Researcher: The binder covers a strand surface on a cold-shock protein from Alphaproteobacteria, where exposed aromatic rings are bordered by charged and polar residues.

The target is: MQKGNVAWFSAGKGFGFITPEGSSEDIYINIKIVRDAGFEALESGQAVGYETGEGQDGRPSVVKLTLL

The starting minibinder is: SLPVDYEAMVAAFMRVFRRKHKASSRFGSKVLKKADEKGLDRFPELGARAAKLGDEEAEREFERMMDRLVRIVAADEARAQ

How do they meet?

Modeller: Binder helices 1 and 2 lie across target W8, F15, F17 and Y28, while helix 3 reaches target K13. All structures and binding effects here are predictions, not measurements, and may be mistaken.

Researcher: Each step mutates the template, the best design so far. What does S29D do?

Modeller: Binder S29, in helix 2, hydrogen-bonds to target W8 and rests against F17 and D26. Computed binding goes down. Aspartate loses the W8 bonds and probably repels target D26.

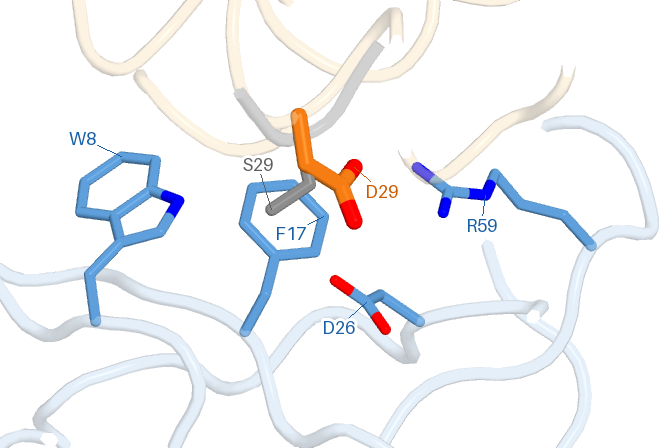
S29D beside target W8, F17 and D26, with the old side chain gray, the new one orange and target residues blue. Throughout, dashed lines are the polar contacts of just the one model drawn; the text counts only contacts that most of the models share.

Researcher: And D36W, further along that helix?

Modeller: D36 only grazes target S10 and K13. Predicted affinity is far lower. No reliable bound arrangement emerges, perhaps because tryptophan is too bulky for this polar edge.

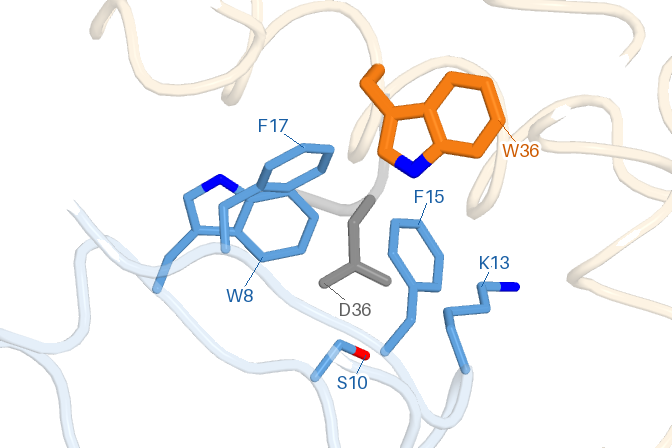
D36W laid onto the earlier design's pose, near target W8, S10 and K13.

Researcher: What about P44D in helix 3?

Modeller: P44 has no lasting contact with the target. Computed binding goes up sharply, and this becomes the template. Aspartate forms a salt bridge with target K13, replacing the one from binder D41. Position 44 may present the charge at a better angle, and removing proline may also steady the helix.

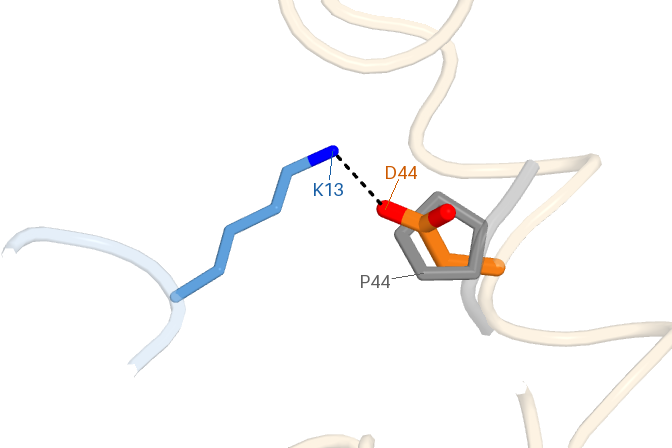
P44D beside target K13.

Researcher: What happens with D44A?

Modeller: D44 holds that bridge to target K13. The mutation is expected to hurt badly, leaving no dependable pose. Alanine cannot pair with lysine, which suggests that the earlier gain involves more than removing proline.

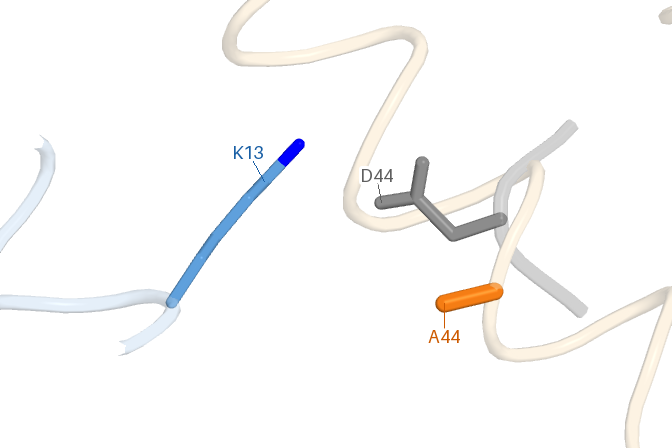
D44A laid onto the earlier design's pose, beside target K13.

Researcher: How does A8V fare in helix 1?

Modeller: A8 just brushes target Q56. Predicted affinity is about the same, so the template stays. Valine finds no steady partner, though binder E7 gains a salt bridge with target K32.

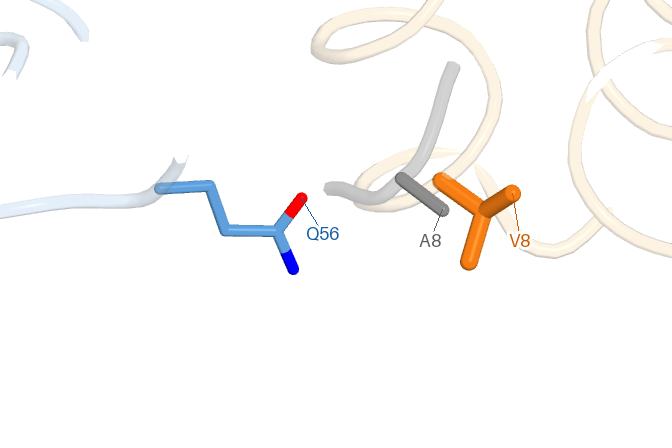
A8V near target Q56.

Researcher: And L32M in helix 2?

Modeller: L32 sits against target W8 and F17. Computed binding goes down. Methionine touches the same rings, so the contacts don't explain the drop. Its more flexible chain may cost more to hold still.

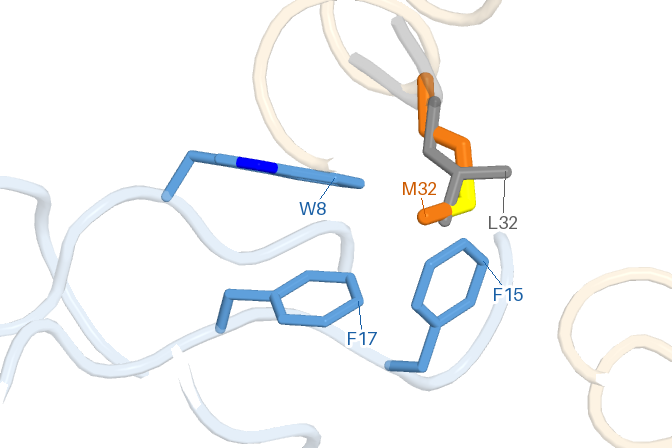
L32M beside target W8, F15 and F17.

Researcher: What about A11M with R26V?

Modeller: A11, in helix 1, skims target D57 and R59. Binder R26, in helix 2, hydrogen-bonds to the backbone of target S23, touches S24 and forms a salt bridge with D26. Together the mutations are expected to hurt. Methionine reaches target Q56, while valine lies against target S24, E25 and D26 without arginine's polar bonds. Either could be responsible.

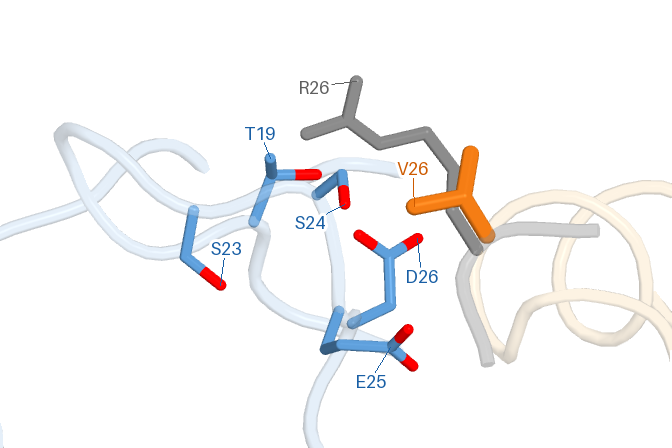
R26V beside target S23, S24, E25 and D26.

Researcher: And R26I alone?

Modeller: It replaces the same arginine, bonded to target S23 and D26. Predicted affinity is lower. Like valine, isoleucine touches the loop but makes neither bond, so hydrophobic packing seems a poor substitute here.

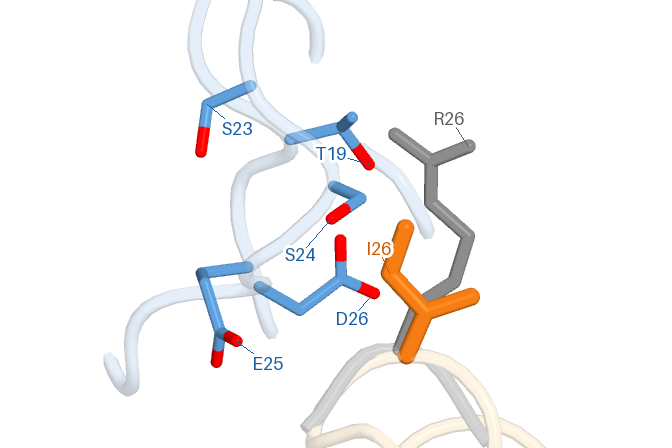
R26I beside target S23, S24, E25 and D26.

Researcher: What does S24H do in the binder loop before helix 2?

Modeller: Binder S24 scarcely reaches the target's own S24 and E25. Computed binding is essentially unchanged, and the mutation is not kept. Histidine leans on target S24, a contact that apparently adds little.

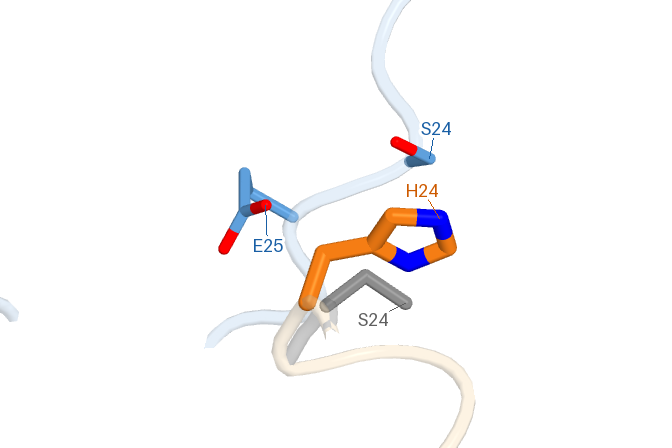
Binder S24H near target S24 and E25.

Researcher: How about Y6R with L32F?

Modeller: Y6, in helix 1, lies against target K13 and F15, and binder L32 against target W8 and F17. Predicted affinity is much lower, with no trustworthy pose. Losing the tyrosine ring or crowding position 32 could disturb the packing, but their effects can't be separated.

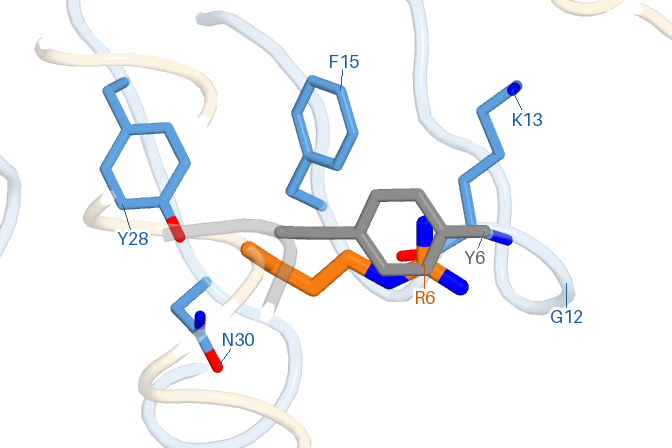
Y6R near target K13, F15 and Y28.

Researcher: And S25H with R26K?

Modeller: Binder S25, in helix 2, hydrogen-bonds to target E25 and the D26 backbone, while R26 bonds to target S23 and D26. Computed binding goes down. Histidine keeps a backbone bond to target E25 but loses serine's other hydrogen bonds. Lysine keeps the salt bridge and trades target S23 for T19. The lost serine bonds are one plausible cause.

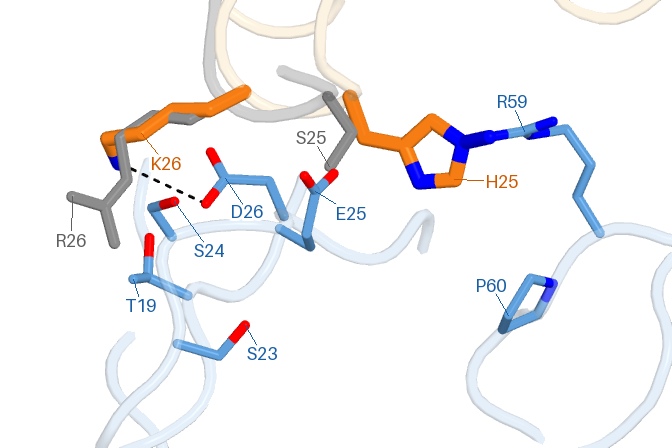
S25H and R26K near target T19, S23, E25 and D26.

Researcher: What comes of V4I with A12F?

Modeller: Neither V4, in a loop, nor A12, in helix 1, steadily touches the target. The pair is expected to help, and both enter the template. Isoleucine still has no stable contact, and phenylalanine only grazes target D57. Binder R15 gains a salt bridge with that aspartate, while binder M9 leaves target F15. Helix 1 may settle differently, though neither mutation can take sole credit.

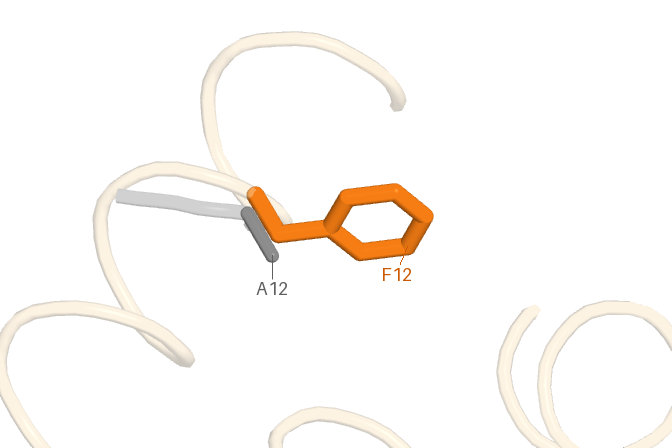
A12F, with no target residue close enough to draw.

Researcher: What about D36N with D44N?

Modeller: Both aspartates now form salt bridges with target K13, and D36 also hydrogen-bonds to target S10. Computed binding goes down steeply. N36 keeps that hydrogen bond and touches target W8, but both bridges vanish. Binder D41 pairs with the lysine again, and binder S25 loses a backbone bond to target E25. Since asparagine is about aspartate's size, the lost charge probably matters most.

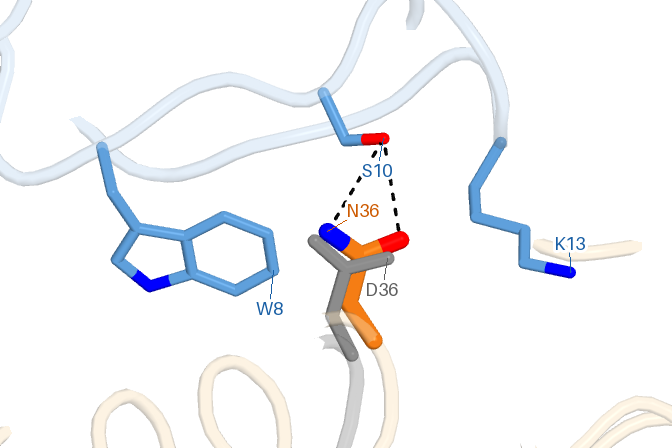
D36N beside target W8, S10 and K13.

Researcher: And R18E in helix 1?

Modeller: R18 forms a salt bridge with target E25. Predicted affinity is higher, and the template takes the mutation. Glutamate pairs with target R59 instead, and binder A11 settles against target Q56 and D57. These gains apparently outweigh having the like charge of target E25 nearby.

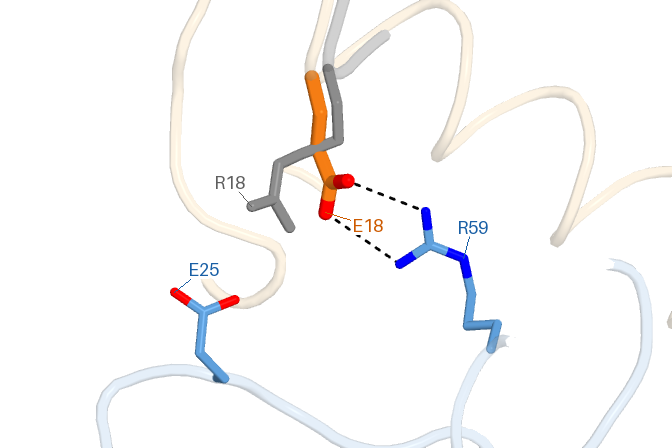
R18E near target E25 and R59.

Researcher: How do A11S and S29T fare together?

Modeller: A11 touches target Q56 and D57, while binder S29 hydrogen-bonds to target W8 and D26. The pair is expected to hurt. S11 hydrogen-bonds to both its neighbours, and the bonds from binder S25 and R26 rearrange. Threonine keeps the backbone bond to target W8 but loses the side-chain one. Its extra methyl may fit poorly, although A11S could also contribute.

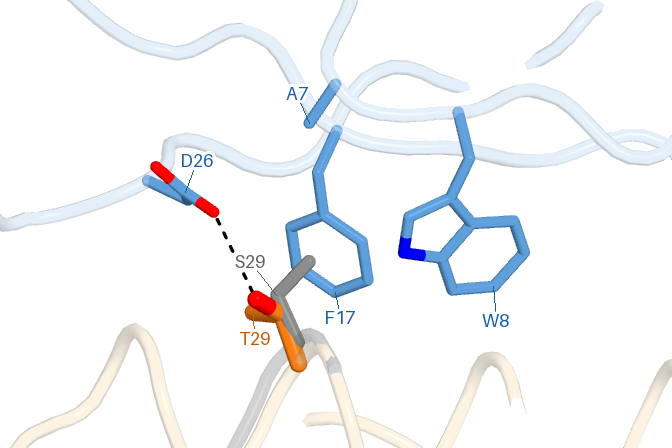
S29T beside target W8, F17 and D26.

Researcher: What does E7R do?

Modeller: E7, in helix 1, rests on target Y28 and Q56. Computed binding holds about level, so the template keeps glutamate. Arginine touches the same pair, suggesting that packing matters more than charge here. Elsewhere, binder A11 loses contact with target D57, and binder D36 loses its bond to target S10.

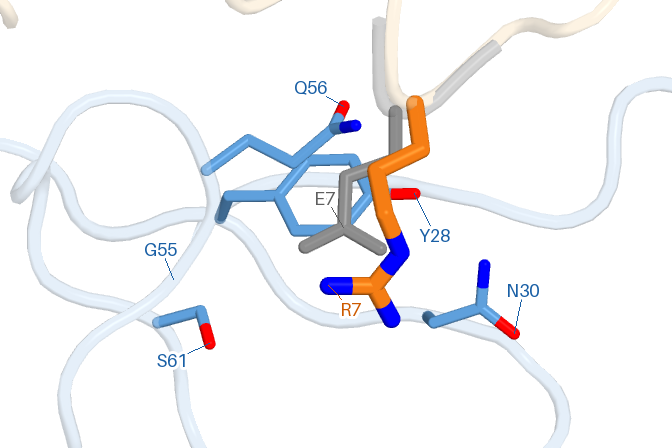
E7R beside target Y28 and Q56.

Researcher: And S25R?

Modeller: S25 hydrogen-bonds to target E25 and the D26 backbone. Predicted affinity is lower. Arginine gains a salt bridge with target E25, but giving up serine's bonds and approaching the positive target R59 probably cost more.

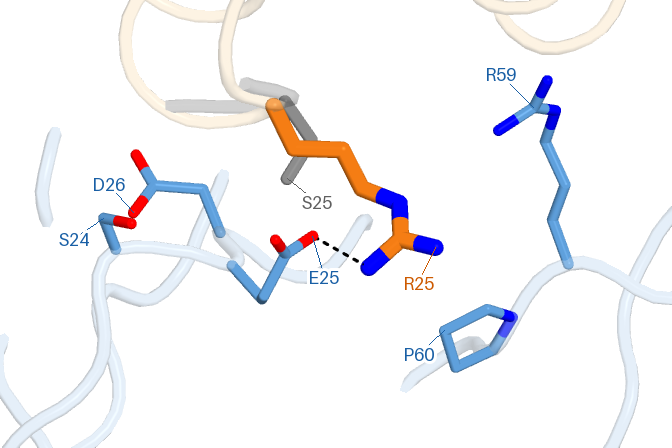
S25R near target E25, D26 and R59.

Researcher: What about A8H with S29L?

Modeller: A8 brushes target Q56, and binder S29 bonds to target W8 and D26. These mutations are expected to hurt greatly. Histidine hydrogen-bonds to target Q56, and the backbone of binder E7 to target Y28. Leucine still touches target F17 and D26 but makes no hydrogen bonds. Binder M14 also leaves target F17, and binder S25 loses its bonds to the target loop. Leucine may wedge the surfaces apart, though it isn't tested alone.

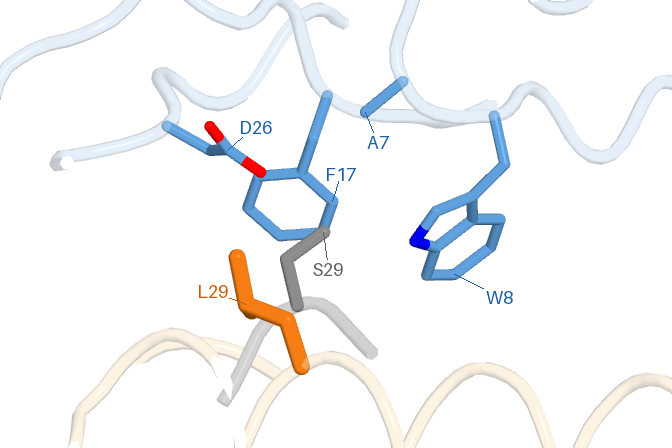
S29L beside target W8, F17 and D26.

Researcher: Which design is best overall?

Modeller: The template carrying V4I, A12F, R18E and P44D. Its predicted affinity is far higher than the starting design's, and its interface is modelled with confidence.

Its sequence is: SLPIDYEAMVAFFMRVFERKHKASSRFGSKVLKKADEKGLDRFDELGARAAKLGDEEAEREFERMMDRLVRIVAADEARAQ

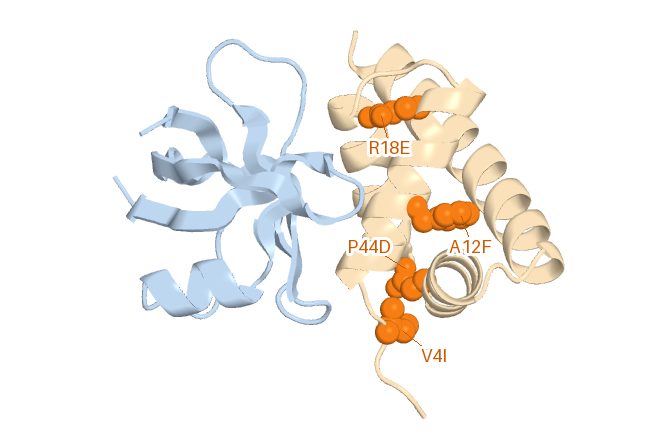
The final complex, with the target pale blue, the binder pale orange and side chains that differ from the start as orange spheres.

Researcher: What does this target want from a binder?

Modeller: The predictions favor covering its aromatic rings with binder Y6, V10, M14 and L32, with leucine preferred to methionine at 32. Beside that patch, they favor small hydrogen-bonding serines at 25 and 29, and arginine at 26. Around the rim they favor complementary charges: aspartates at 36 and 44 for target K13, arginine at 15 for target D57, and glutamate at 18 for target R59. Binder positions 7, 8 and 24 appear more tolerant. The changes to avoid are larger side chains at 25 or 29, branched hydrophobic ones at 26, bulk at 36, and loss of the negative charges facing target K13.